# Side-chain changes in a minibinder against an SsgA family regulator

The target is an SsgA family sporulation/cell division regulator from Streptomycetaceae.

Target sequence: MVEKREPVTTVVRRVTAAVGIPGELVVPLSAEFCYDMADPYAVRLSFSTLEIEPVVWVFARLLLEEGMHRPVGVGSVLVSPPHWCHRDFMRIVLRSRADEGAARIEVPSVEVGEFLRRSYTLVPPGAESLHVDVDRALAALMDRCE

Starting binder: MSEERRKILEEAREKRKKAKFSELVEYENGSVLVLITDDELIIYYIREDSVKPLIIDKNGRVKVVSVS

All structures and binding effects here are computed, and none has been checked by experiment.

## The central tyrosine and the flanking strands

The first variant puts histidine in place of the binder's Tyr45 and leucine in place of Ile56. Tyr45 hydrogen-bonds to the backbone of target Ile21 and Leu25 and lies against Ile21 and Glu24, while Ile56 rests on target Trp57. Compared with the starting design, our baseline, the pair is expected to hurt. The binder cannot be placed reliably, so contacts offer no explanation.

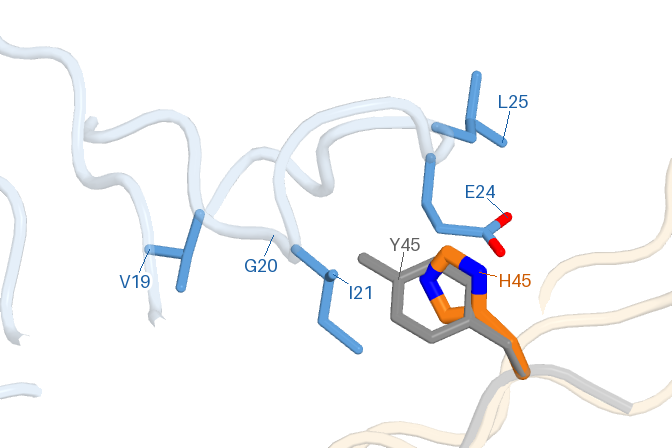
Histidine in place of Tyr45, overlaid on the baseline pose near target Ile21, Glu24 and Leu25, with the old side chain gray, the new one orange and target residues blue. Each close-up shows one of several predicted models, with close polar atoms joined by dashes; the text goes by what most predictions agree on, which may be fewer bonds.

Next, phenylalanine in place of Tyr45 comes with valine in place of Ile36, which touches target Pro54. This is also expected to hurt, and the binding geometry is uncertain. Phenylalanine lacks tyrosine's hydrogen-bonding hydroxyl, though the smaller valine could matter too.

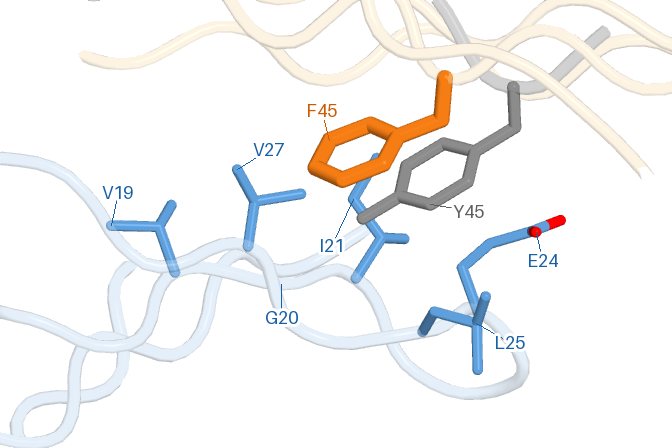
Phenylalanine in place of Tyr45, near target Ile21, Leu25 and Val27.

Tryptophan goes in place of Lys20, a first-strand residue lying against target Ile52. The prediction is that it hurts. No dependable pose emerges, but a bulky ring may be a poor substitute for a flexible, charged chain.

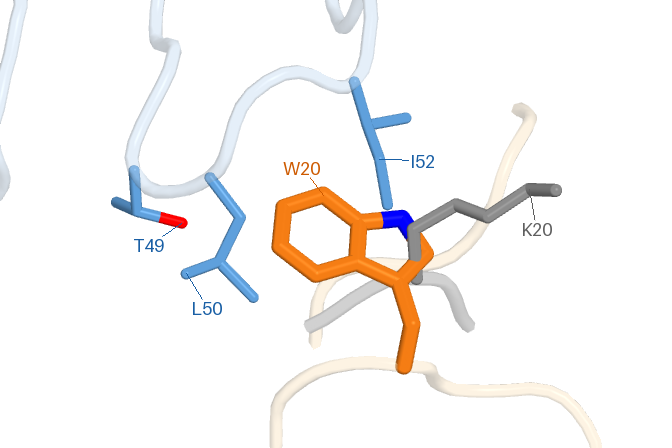
Tryptophan in place of Lys20, near target Thr49, Leu50 and Ile52.

Arginine in place of Lys20 keeps the charge beside target Ile52, and is paired with phenylalanine in place of the backbone-bonding Tyr45. Together they are expected to hurt. With the pose unresolved, the missing hydroxyl is only a suspect.

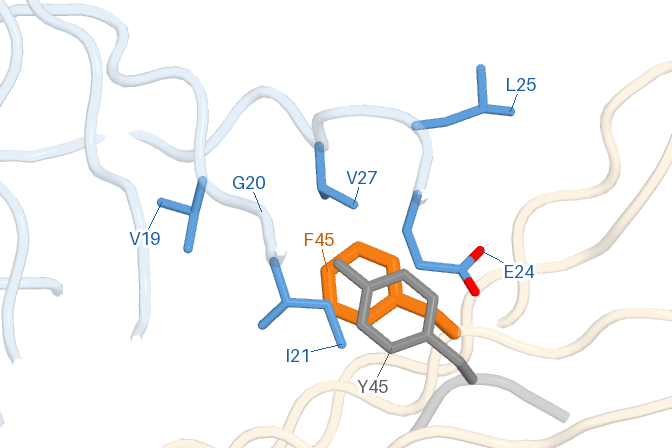
Phenylalanine in place of Tyr45, beside target Ile21, Glu24 and Leu25.

Histidine in place of Tyr45 returns, now with tryptophan in place of Val62, which sits against target Leu94, Ser96 and Ala103. Modelling suggests that this hurts, and yields no trustworthy placement. Histidine may fall short of the target backbone, or tryptophan may crowd its neighbors.

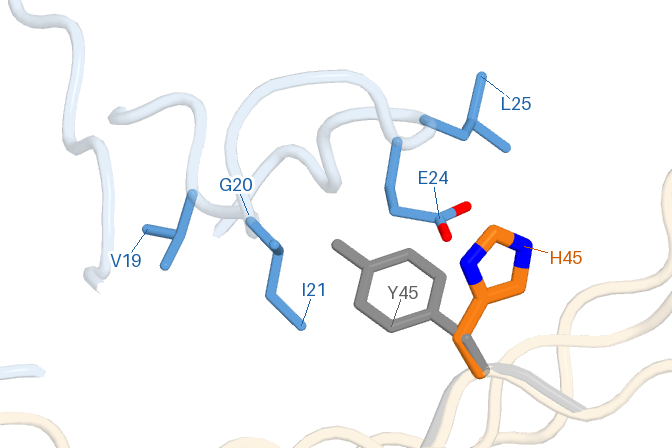
Histidine in place of Tyr45, overlaid on the baseline pose near target Gly20, Ile21 and Leu25.

Lysine in place of Ile56 changes the side chain facing target Trp57. It is expected to hurt. The new contacts are uncertain, but putting a charge against a nonpolar surface is a plausible cost.

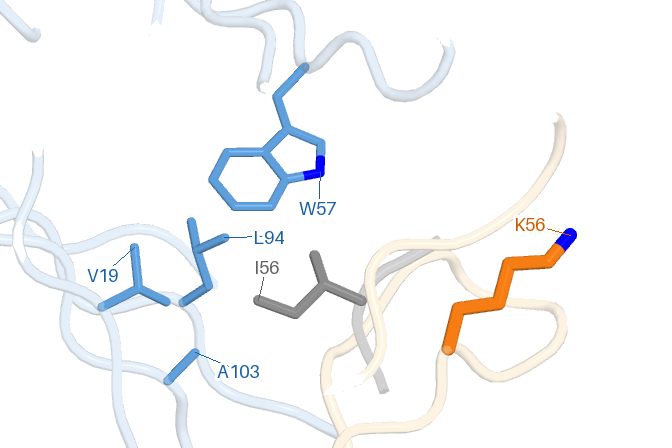
Lysine in place of Ile56, overlaid on the baseline pose near target Trp57, Leu94 and Ala103.

Another variant has lysine in place of Leu41, which meets target Leu29 and Phe47, and arginine in place of Asp57, which grazes target Val55. These changes are predicted to hurt, and no clear pose results. Lysine probably suits that greasy patch poorly, although its effect is not isolated.

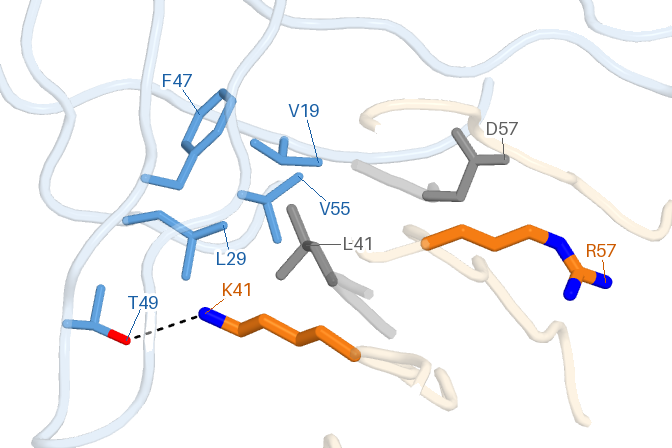
Lysine in place of Leu41 and arginine in place of Asp57, near target Leu29, Phe47 and Val55.

Isoleucine in place of Leu54 is combined with tyrosine in place of Val64. Leu54 covers target Gly20, Ile21 and Ala103; Val64 touches target Ile21 and Gly101 and shares a backbone hydrogen bond with Glu100. The combination is expected to hurt, and the model is too uncertain to say why.

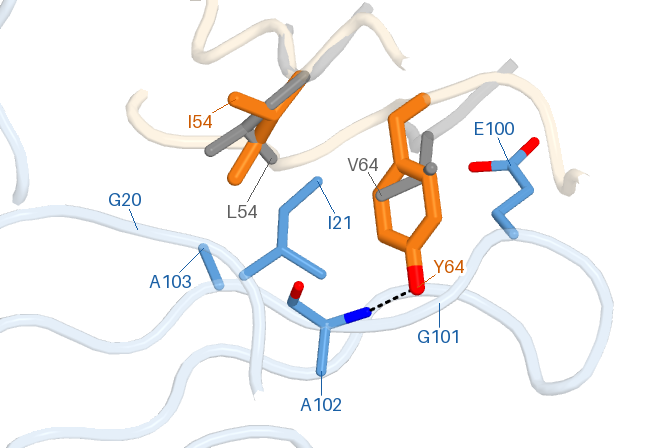
Isoleucine in place of Leu54 and tyrosine in place of Val64, near target Ile21, Gly101 and Ala103.

## The fourth strand and its loop

Valine goes in place of Pro53, which has no consistent target contact, and aspartate in place of Asn59, which brushes target Val56 and Trp57. This is expected to help a great deal, and both changes enter the baseline. Val53 only skims target Ile21 and Asp59 only skims Val56, while binder Lys52 gains packing against target Glu24.

Those contacts hardly explain so large an effect. Valine favors strands and restores the backbone NH that proline lacks, so it may steady the binder's sheet, but the aspartate could contribute as well.

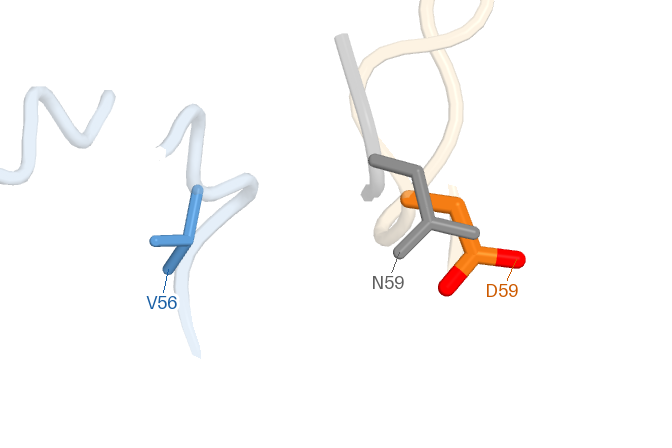
Aspartate in place of Asn59, beside target Val56.

## The patch around target Leu29

Phenylalanine in place of Val25 and methionine in place of Ile36 alter two residues with no steady target contact in this baseline. The pair is expected to help, and both are carried forward. Phe25 lies on target Val27 and Pro28, and Met36 reaches target Leu29 and Pro54. Binder Lys52 also picks up target Ile21, and binder Ile56 picks up Val55. Longer nonpolar side chains probably bridge gaps here, though the credit cannot be divided.

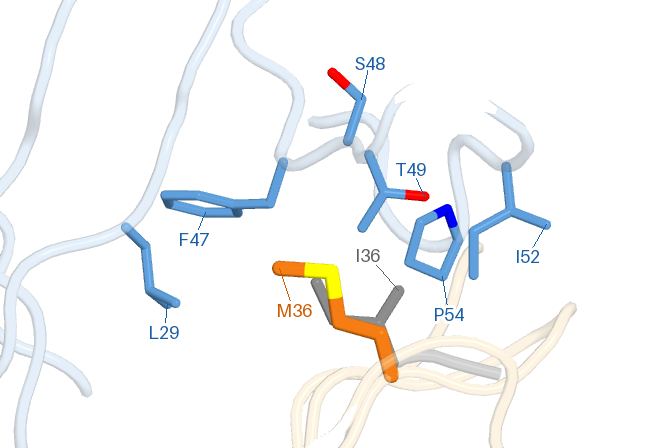
Methionine in place of Ile36, near target Leu29, Phe47 and Pro54.

Then comes tryptophan in place of Phe21, which touches target Thr49, with tyrosine in place of Arg47, which forms a salt bridge with target Glu24. These are predicted to hurt. Trp21 keeps Thr49 and adds target Leu29, but binder Met36 moves from Leu29 and Pro54 to Phe47 and Ile52, and binder Lys52 loses Ile21. Tyr47 hydrogen-bonds to Glu24 without pairing its charge. Either the lost salt bridge or competition around Leu29 could be responsible.

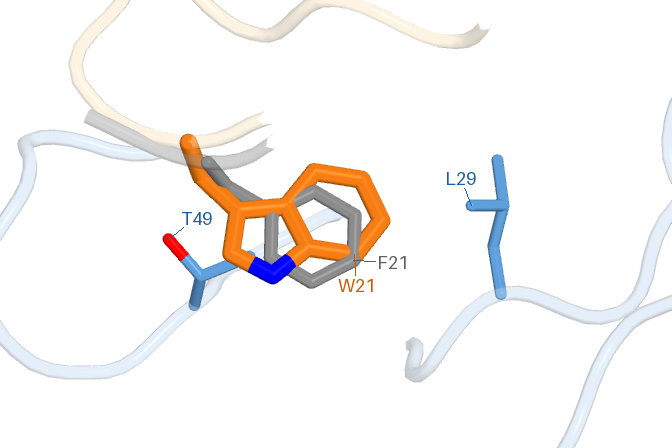
Tryptophan in place of Phe21, near target Leu29 and Thr49.

## Around target Ile21 and Ala103

Tyrosine in place of Val64, the neighbor of target Ile21 and Gly101, now appears alone. It is expected to hurt badly. Tyr64 retains both contacts and the backbone bond to target Glu100, while binder Lys52 loses Ile21. That small difference leaves the drop largely unexplained; perhaps the ring is too bulky here.

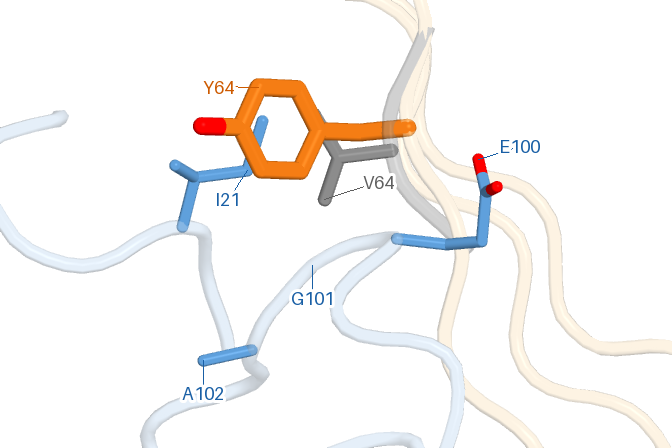
Tyrosine in place of Val64, near target Ile21, Glu100 and Gly101.

Arginine in place of Lys20 and phenylalanine in place of Tyr45 are tried on this baseline, where Lys20 still touches target Ile52 and Tyr45 still bonds to the backbone of Ile21 and Leu25. The prediction is that they hurt severely. Arg20 keeps Ile52 and adds a salt bridge with target Glu51. Phe45 lies against target Gly20, Ile21 and Glu24 but makes no hydrogen bonds, and binder Met36 loses Leu29. Removing the hydroxyl is the likelier cause, although arginine is not cleared.

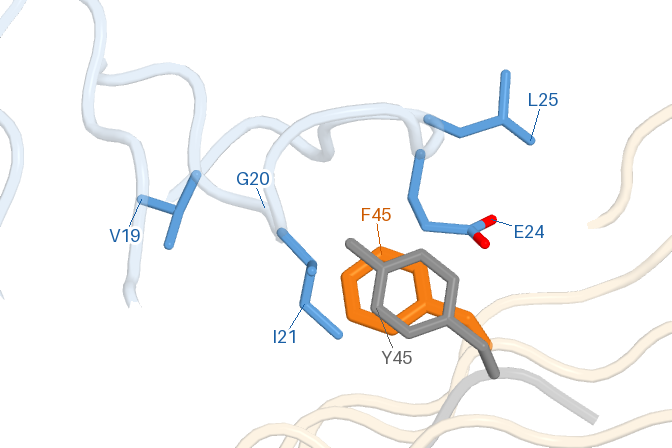
Phenylalanine in place of Tyr45, near target Gly20, Ile21, Glu24 and Leu25.

Leucine in place of Ile56, currently against target Val55, is the next variant's only change. It is expected to help and joins the baseline. Leu56 keeps Val55 and reaches target Ala103, which binder Val62 gives up, and binder Lys58 gains a backbone hydrogen bond with target Pro54. Moving the side-chain branch outward may let this segment settle better. The same change was in the first, unfavorable pair, so a result with another partner and baseline can mislead.

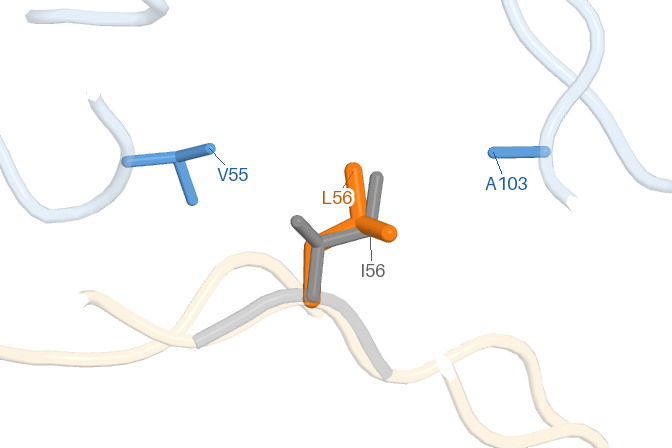
Leucine in place of Ile56, near target Val55 and Ala103.

Arginine in place of Tyr45, the partner of the target's Ile21 and Leu25 backbone, accompanies isoleucine in place of Leu56, which spans target Val55 and Ala103. This variant is expected to hurt greatly. Arg45 forms a salt bridge with target Glu24 and touches Leu25, but the backbone bonds vanish. Ile56 holds only Ala103, binder Lys58 loses its bond, and binder Val62 trades target Trp57 and Arg95 for Ala103. A charge pair apparently cannot replace tyrosine's bonds, though the reversal at 56 probably costs something too.

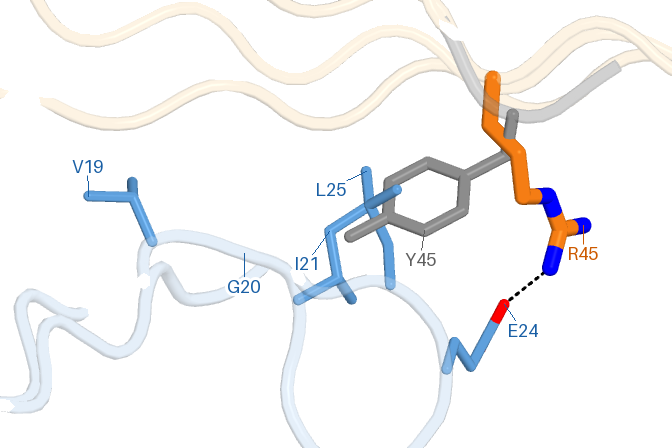
Arginine in place of Tyr45, near target Ile21, Glu24 and Leu25.

## The binder's first two strands

Valine goes in place of Tyr27, which leans on target Leu25, and isoleucine in place of Met36, now against target Phe47, Ser48 and Pro54. The model expects this to hurt. Val27 scarcely reaches Leu25, and Ile36 keeps only Phe47. Binder Leu56 loses Val55, and the hydrogen bonds from binder Lys58 and Val62 to target Pro54 and Ser96 disappear. Both replacements may be too short.

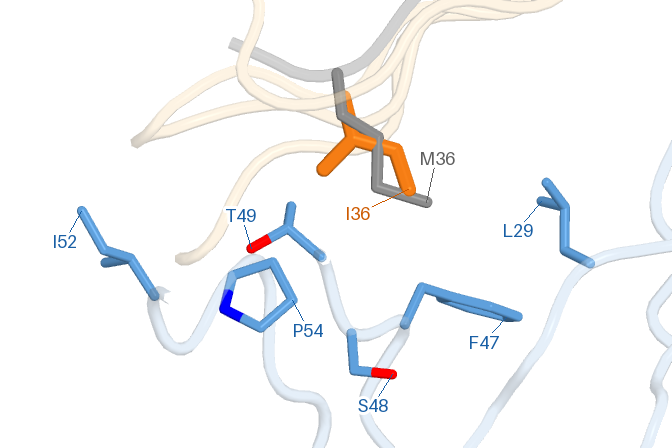
Isoleucine in place of Met36, near target Phe47, Ser48 and Pro54.

Valine in place of Phe21, the contact for target Thr49, is paired with valine in place of that same Met36. Together they are expected to hurt. Val21 has no lasting contact, and Val36 just brushes target Leu29. Binder Leu56 gains Trp57, but binder Val34, Lys58 and Lys63 lose their links to target Leu29, Pro54 and Glu100, respectively. Lost reach again seems the likely reason.

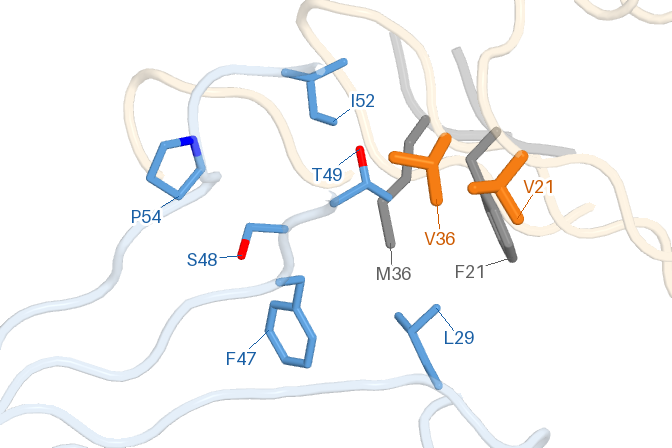
Valine in place of both Met36 and Phe21, near target Leu29, Thr49 and Pro54.

## What this target wants

The best design has Phe25, Met36, Val53, Leu56 and Asp59, and is predicted to bind far better than the start.

Final binder: MSEERRKILEEAREKRKKAKFSELFEYENGSVLVLMTDDELIIYYIREDSVKVLILDKDGRVKVVSVS

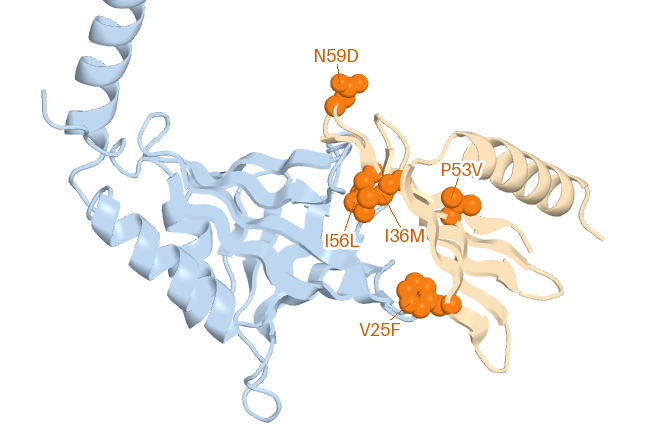
The final complex, with the target pale blue, the binder pale orange and side chains that differ from the start as orange spheres.

The predictions favor tyrosine at binder position 45, bonded to the backbone of target Ile21 and Leu25, with binder Arg47 and Lys52 pairing with Glu24. Every variant replacing that tyrosine fares worse, though each carries a second change.

They also favor a nonpolar face with enough reach: Phe25 on target Val27 and Pro28, Met36 and Leu41 around target Phe47, and Leu54 and Leu56 around target Ala103, flanked by aromatic rings at binder positions 21 and 27. Val53 and Asp59 are favored as a pair despite little direct contact.

The modelled results argue against lysine at binder position 56 and probably 41, large rings at 20, 64 and possibly 62, and shorter side chains at 21, 27 and 36. In these models, variants that gain a salt bridge while giving up tyrosine's hydrogen bonds come out far behind.